The target is a nuclear transport factor 2 family protein from a Euryarchaeota archaeon.

Target sequence: MWMTSVWTGTMNESDTKVSSKEAAALVSAFYESLARGRMVDALDLVATDAVLRDESGNESRGIGAIARSLLPYREPNEIALERIESTGPDVHVQFRTKKRARRYRGSISVDRGRIRSVRLERTS

Starting minibinder sequence: STEDEIESRAVDLLETLYKNNSQRDDDAARKIIRVLREFLKEVAKEKEGSSESGIDEKVRALKREMQEILESSQ

Folding the sequences together gives this model.
Amino acid sequence: MWMTSVWTGTMNESDTKVSSKEAAALVSAFYESLARGRMVDALDLVATDAVLRDESGNESRGIGAIARSLLPYREPNEIALERIESTGPDVHVQFRTKKRARRYRGSISVDRGRIRSVRLERTS
Amino acid sequence: STEDEIESRAVDLLETLYKNNSQRDDDAARKIIRVLREFLKEVAKEKEGSSESGIDEKVRALKREMQEILESSQ
């Protein structure tokens, strides 16, 4: 997790790279969609060839496998985003789940307006 | 619930179509996601009285539409 790097790039290089603001907005929209129980809207923000690595190290590659991995969290208000920070295209999140009261850190990369990779780690 | 079961069946279909990360065509993927979104909206509007055979037909129609999108993207 990289907190001090929030300001490592220029925030206005959006013409050639994804800005920190754009990346954070995309990831926030992803978690907002999940929190509303709108899994398909969340999937629409994910690259076709994206990879999600869960807390056990299991990889889900592509929108189909990622959709499968999101099904346990489809209940409205199951996921609650607690913190979001970005450094260029890299976004770091902290969120919790309601049913099992678990907390997670996530490292998410954004490329060309889509979530490209997600790496999760359970913190409690 | 019937809606949760139908959503799970739609995800099974999507996963089958994208097994082993078969496609990088973003346009086709967005069309498939749009079709899936509209399918789930239609299911959510369905009132009591949906038959299992009617649901099966809708899932088969969804499968055909997704397959056509993938084939046309080749």

None of these binders has been made or tested, so all structures and outcomes are computed predictions.

What happens with R30K? The binder's R30, on helix 2, forms a salt bridge with target D44, hydrogen-bonds to the backbone of D44 and V46, and lies against R114 despite their like charges. The candidate ranks far worse and has no reliable pose. Lysine keeps the charge but probably cannot reproduce the hydrogen bonds of arginine's broad guanidinium group.

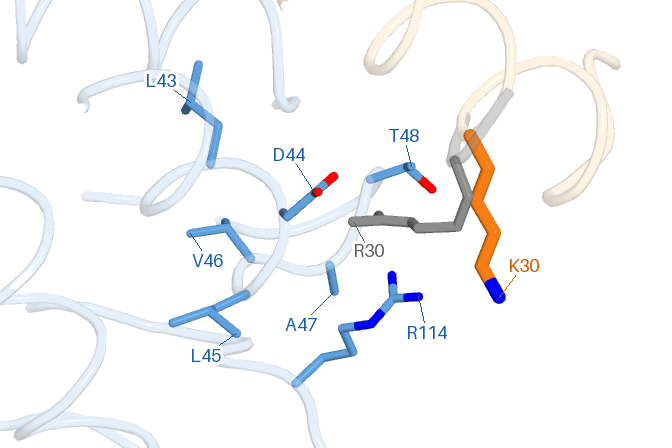
R30K near target D44, V46, T48 and R114, with the old side chain gray, the new one orange and target residues blue. Throughout, dashed lines are the polar contacts of just the one model drawn; a bond that most other predictions lack is treated as absent in the text.

How do D25E, I33L and R37Y fare together? The binder's loop residue D25 grazes target T48, I33 sits against target L43, D44 and I63, and R37 touches target V40 and pairs with D41 and D44. Predicted affinity falls sharply, and the binder's placement becomes uncertain. Losing a positive charge beside the target's aspartates is a plausible cause, though no substitution is isolated.

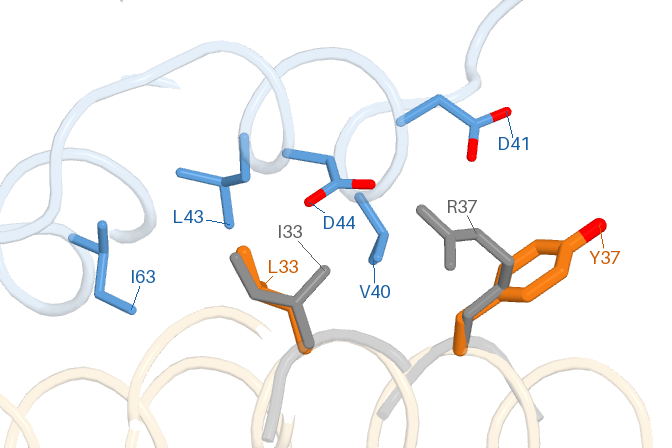
R37Y and I33L, laid onto the earlier pose, near target V40, D41, L43, D44 and I63.

What about L14Y, E15T and Q23K? On binder helix 1, L14 rests on target I63 and G64, while E15 contacts target G64 and A65 and pairs with R68. The binder's Q23 only brushes target T48. This is a much poorer predicted binder, with no dependable pose. Tyrosine may be too bulky so near the target helix, and threonine cannot form the salt bridge.

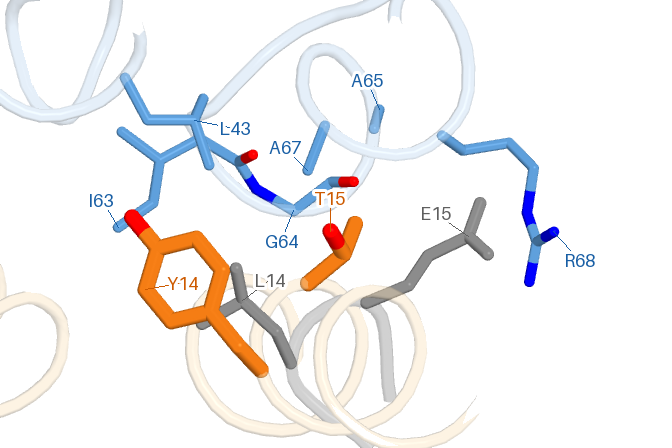
L14Y and E15T, laid onto the earlier pose, near target I63, G64, A65 and R68.

What comes of the aromatic substitutions E7W, E15Y and D26W? The original acids pair with target R74, R68 and R114 respectively, and E7 also touches target M39. The combination is computed to be highly unfavorable, and no clear pose emerges. Neutral rings probably make poor replacements for carboxylates facing these arginines.

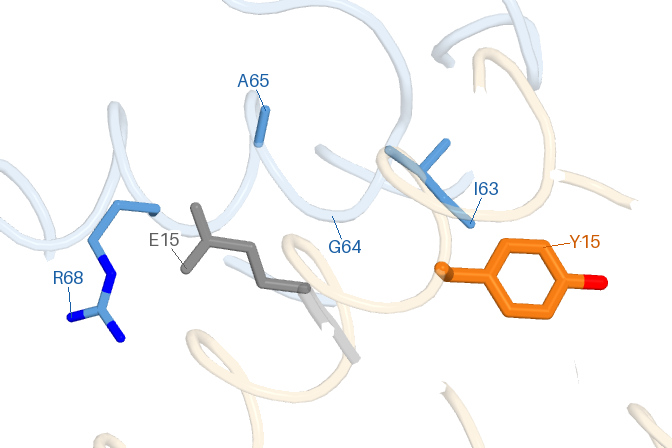
E15Y, laid onto the earlier pose, near target I63, G64, A65 and R68.

Does T16D make a difference? The binder's T16 lies on helix 1 and has no lasting contact with the target. The candidate ranks better and becomes the best design so far, so T16D is carried forward. The aspartate makes no steady contact either, leaving the gain unexplained by the interface.

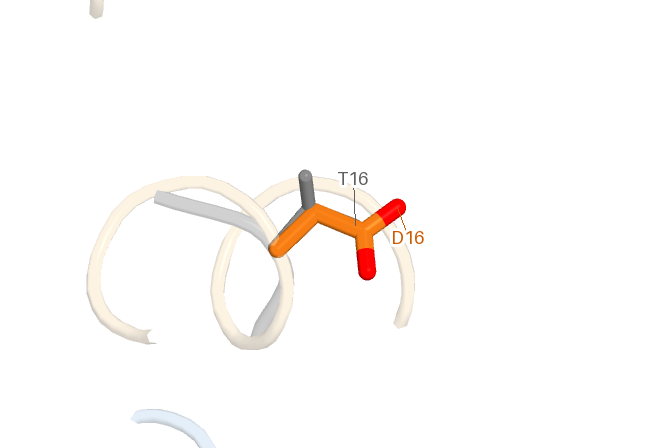
T16D on the binder, with no target residue close enough to draw.

How does Y18L compare? The binder's Y18, further along helix 1, leans on target I63. Predicted affinity falls steeply. Leucine hardly reaches I63, binder E7 and L14 lose touch with target M39 and I63 respectively, and binder R30 loses a hydrogen bond to target T48. The larger ring may help seat the whole binder.

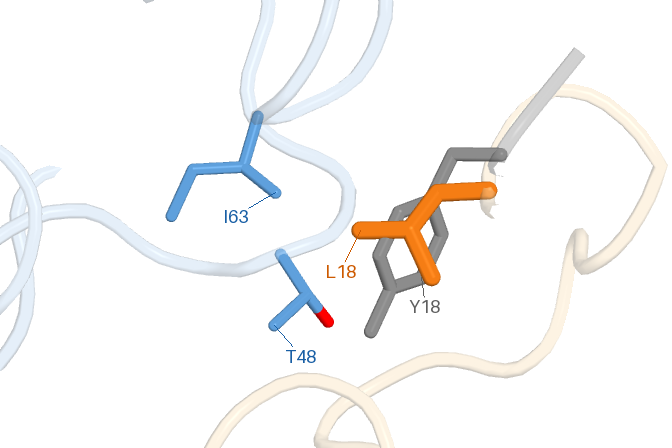
Y18L near target T48 and I63.

What do L14E, A29D and L36G do? Binder L14 contacts target I63 and G64, A29 meets target T48, and L36 lies against target V40. The candidate ranks far worse and cannot be placed with confidence. Burying charges at close contacts is likely costly, and glycine both removes packing and tends to destabilize a helix, so any of the three could contribute.

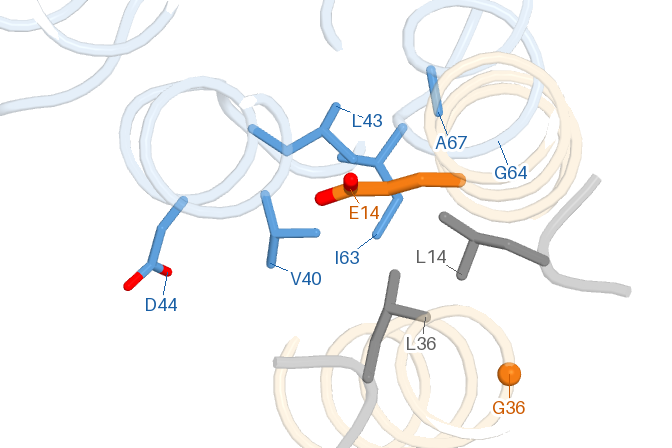
L14E and L36G, laid onto the earlier pose, near target V40, L43, I63 and G64.

What if E15Y, I33L and L40V come together? Binder E15 pairs with target R68, I33 nestles against target L43, D44 and I63, and binder L40 skims target V40. The result is a much poorer predicted binder. Y15 lies along target G64, A65 and R68 without a salt bridge, L33 retains only target L43, and the new valine remains peripheral. Contacts along helix 1 also rearrange, with binder D4 releasing target R74. The lost charge at position 15 is a reasonable suspect, though it is not tested alone.

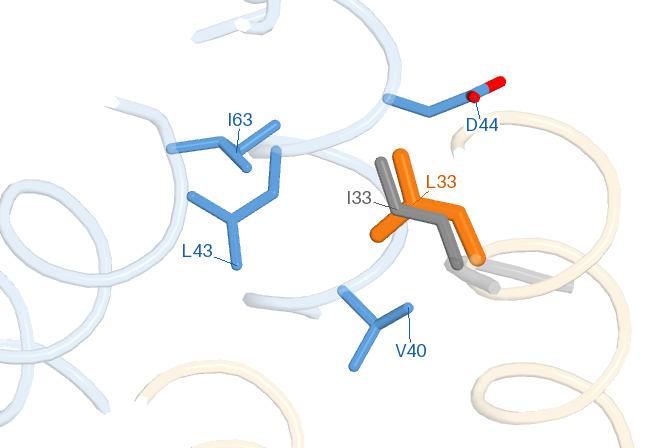
I33L near target V40, L43, D44 and I63.

What is the effect of D25Q alone? The binder's D25, in the loop before helix 2, has only a glancing contact with target T48. The substitution is computed to be strongly unfavorable. Glutamine finds no steady partner, and the contacts do not explain so large a drop. Aspartate might instead stabilize the start of helix 2.

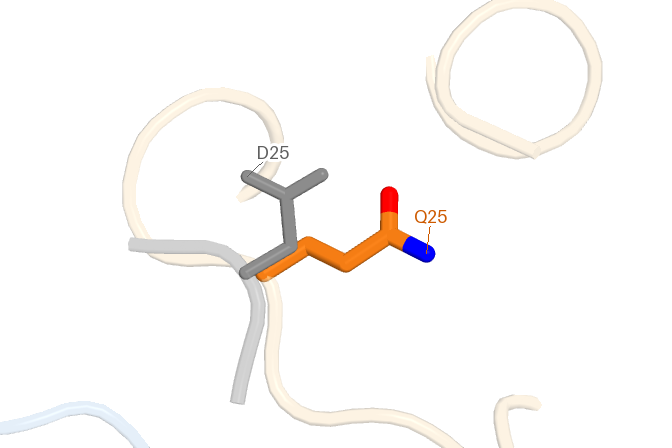
D25Q on the binder, with no target residue close enough to draw.

Where do D4L, E7L and D26E lead? Binder D4 and E7 both pair with target R74, while D26 hydrogen-bonds to target T48 and pairs with R114. Predicted affinity falls a long way. Both leucines touch R74, and L7 keeps target M39 and L71, but neither can form a salt bridge. E26 merely rests on T48, and binder R30 loses its hydrogen bond there too. Packing apparently cannot make up for these polar interactions.

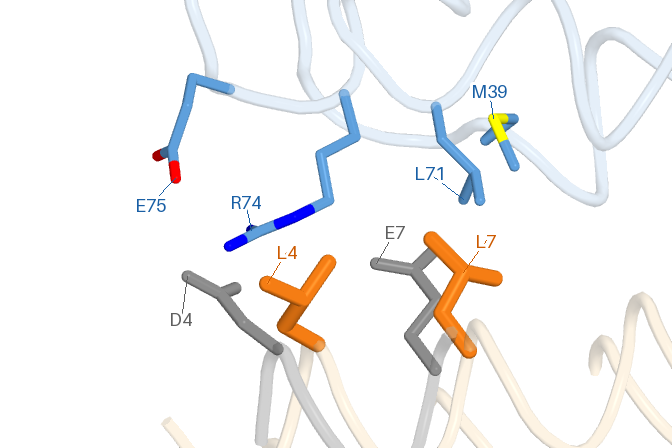
E7L and D4L near target M39, L71, R74 and E75.

And D26H by itself? The binder's D26 opens helix 2, linking to target T48 and R114. This candidate ranks far worse, with no trustworthy pose. Together with the tryptophan and glutamate candidates, it suggests that the position needs both the negative charge and the short reach of aspartate.

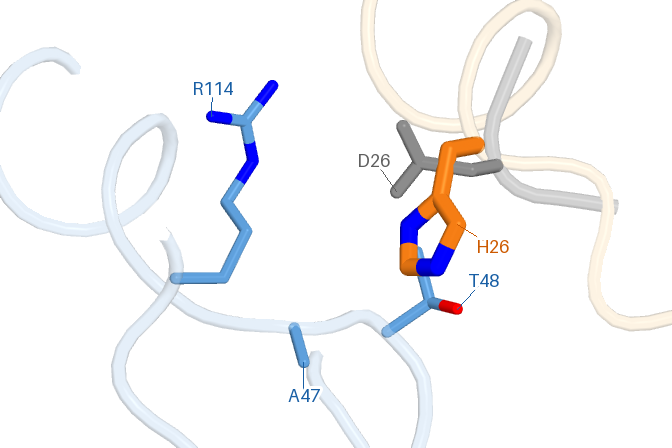
D26H near target A47, T48 and R114.

How does the design respond to S8D, D25T and R37Y? Binder S8 lightly touches target R68, L71 and R74, D25 grazes target T48, and R37 pairs with target D41 and D44. The set is computed to be very unfavorable. The pose shifts, with Y37 settling among target M39, V40, L43, L71 and R74 and hydrogen-bonding to the backbone of A67. D8 and T25 have no steady partners, and binder D4 loses target R74. Removing R37's salt bridges may let the binder slide, though replacing D25 could be costly in itself.

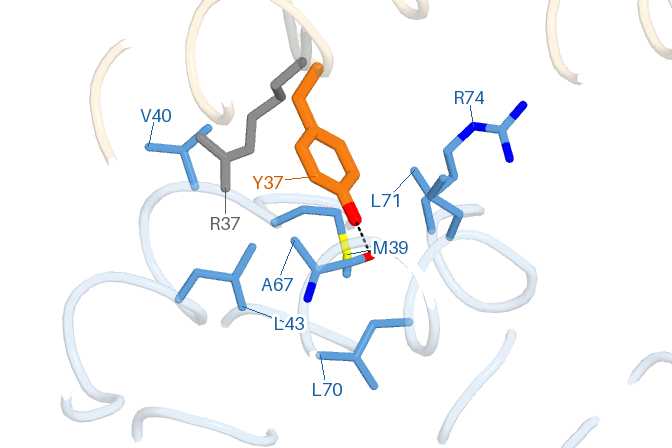
R37Y, with the old binder laid onto the new pose, near target M39, V40, L43, A67, L71 and R74.

What does I33H bring? The binder's I33 fits against target L43, D44 and I63. Predicted affinity falls heavily, and the model finds no convincing placement. A polar, flat imidazole probably suits this largely hydrophobic patch less well than an aliphatic side chain does.

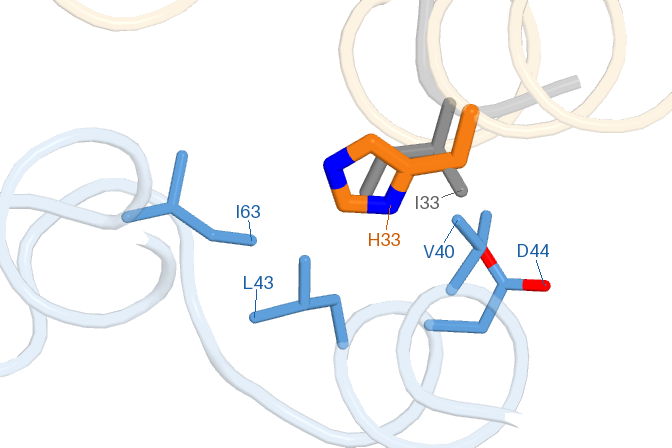
I33H near target V40, L43, D44 and I63.

What follows from S8D, D12I and E15D? Binder S8 just reaches target R68, L71 and R74, while D12 and E15 both pair with R68, and E15 also touches target G64 and A65. Predicted affinity rises, and all three substitutions join T16D in the best design so far. D8 forms a salt bridge with R74, and I12 lies against R68. D15 keeps the R68 salt bridge and adds a hydrogen bond to the backbone of A65, although binder L14 loses target I63. The added polar bonds and the nonpolar cover for R68 may all help, but their shares cannot be separated.

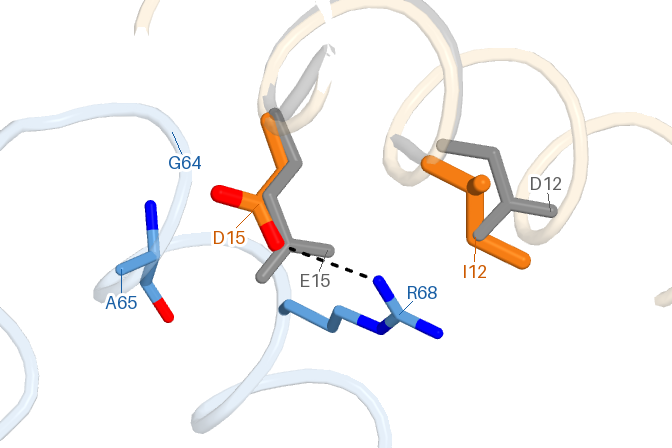
E15D and D12I near target G64, A65 and R68.

How do D4L, A29V and K41D compare with that design? Binder D4 holds target R74 through packing, a salt bridge and a backbone hydrogen bond, A29 touches target T48, and K41 has no steady partner. The candidate is a poorer predicted binder. L4 keeps only the packing, V29 adds target I63, and the binder's new D41 pairs with target R38. Binder Y18 moves from target I63 to G62. The losses at positions 4 and 18 may outweigh the new contacts.

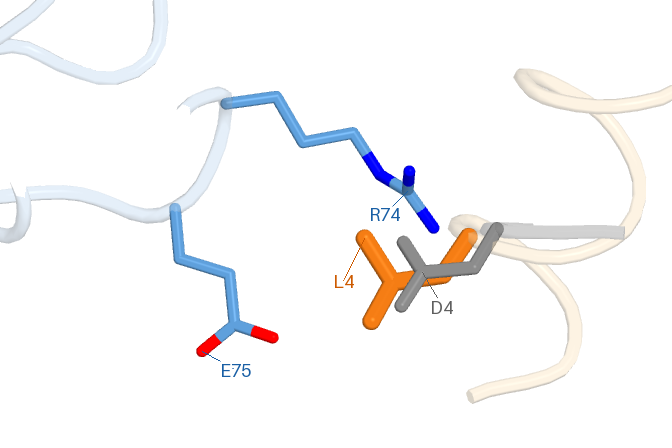
D4L near target R74 and E75.

What happens with R24K, I33L and E38D? Binder R24 brushes target T48, I33 contacts target L43, D44 and I63, and E38 has no regular contact. The candidate ranks about the same and is not carried forward. K24 touches target D49, L33 keeps isoleucine's partners and adds target V40, and D38 stays unengaged. Leucine thus seems tolerable here, hinting that the earlier I33L candidates suffer from their other substitutions or their different background.

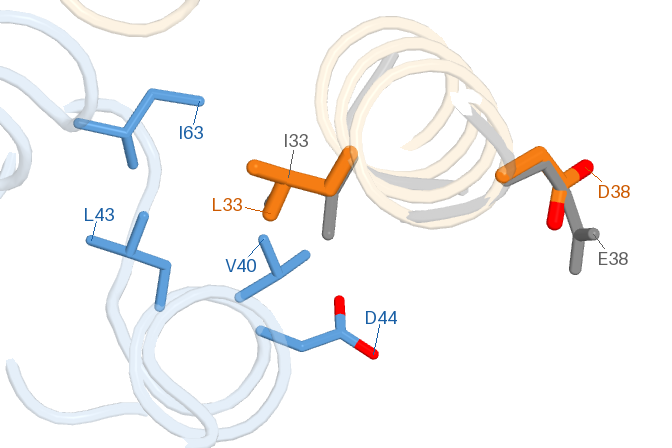
I33L and E38D, shown with target V40, L43, D44 and I63.

How does S72A fare? The binder's S72, on helix 3, makes no sustained contact with the target. Predicted affinity is essentially unchanged, and serine stays. Alanine does not engage the target either, which probably explains the indifference.

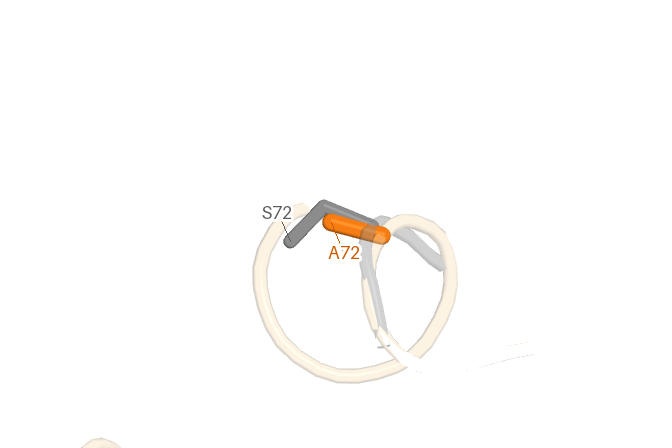
S72A on the binder, with no target residue close enough to draw.

The best design overall carries S8D, D12I, E15D and T16D. It ranks better than the start, and its interface is predicted with confidence.

Final sequence: STEDEIEDRAVILLDDLYKNNSQRDDDAARKIIRVLREFLKEVAKEKEGSSESGIDEKVRALKREMQEILESSQ

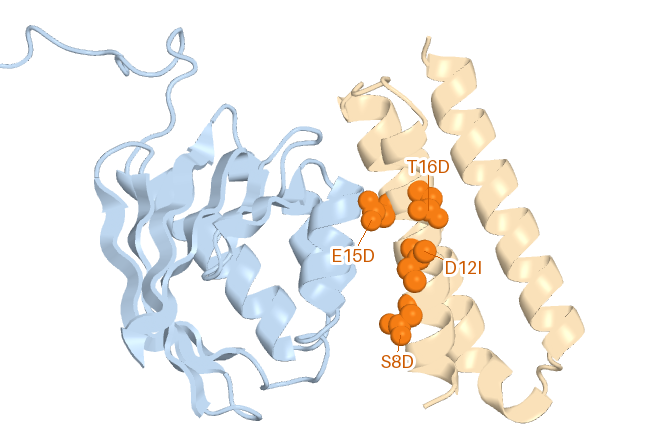
The whole final complex, with the target pale blue, the binder pale orange and the side chains that differ from the start as orange spheres.

What, then, does this target want from a binder? On helix 1, the predictions favor acids facing the target's arginines: D4, E7 and D8 around target R74, and D15 at target R68. Nonpolar packing accompanies them, with binder V11 against target A67, R68 and L71, I12 on target R68, L14 on target G64, and the ring of Y18 on target I63.

On helix 2, they favor aspartate at position 26 for target R114, arginine at 30 for target D44 and the nearby backbone, and arginine at 37 for target D41 and D44. Between these, the best design keeps a small A29 by target T48, an aliphatic residue at 33 against target L43 and I63, and L36 on target V40. Aspartates at binder positions 16 and 25 are also preferred, despite little or no contact.

The evidence is most direct at binder positions 16, 18, 25, 26, 30 and 33, which are each changed alone. The rest comes from grouped substitutions or modelled contacts. Overall, the predictions argue against trading the charged anchors for aromatic or other neutral side chains, putting polar groups into the hydrophobic contacts, and assuming that a swap such as R30K is safe because it keeps the charge.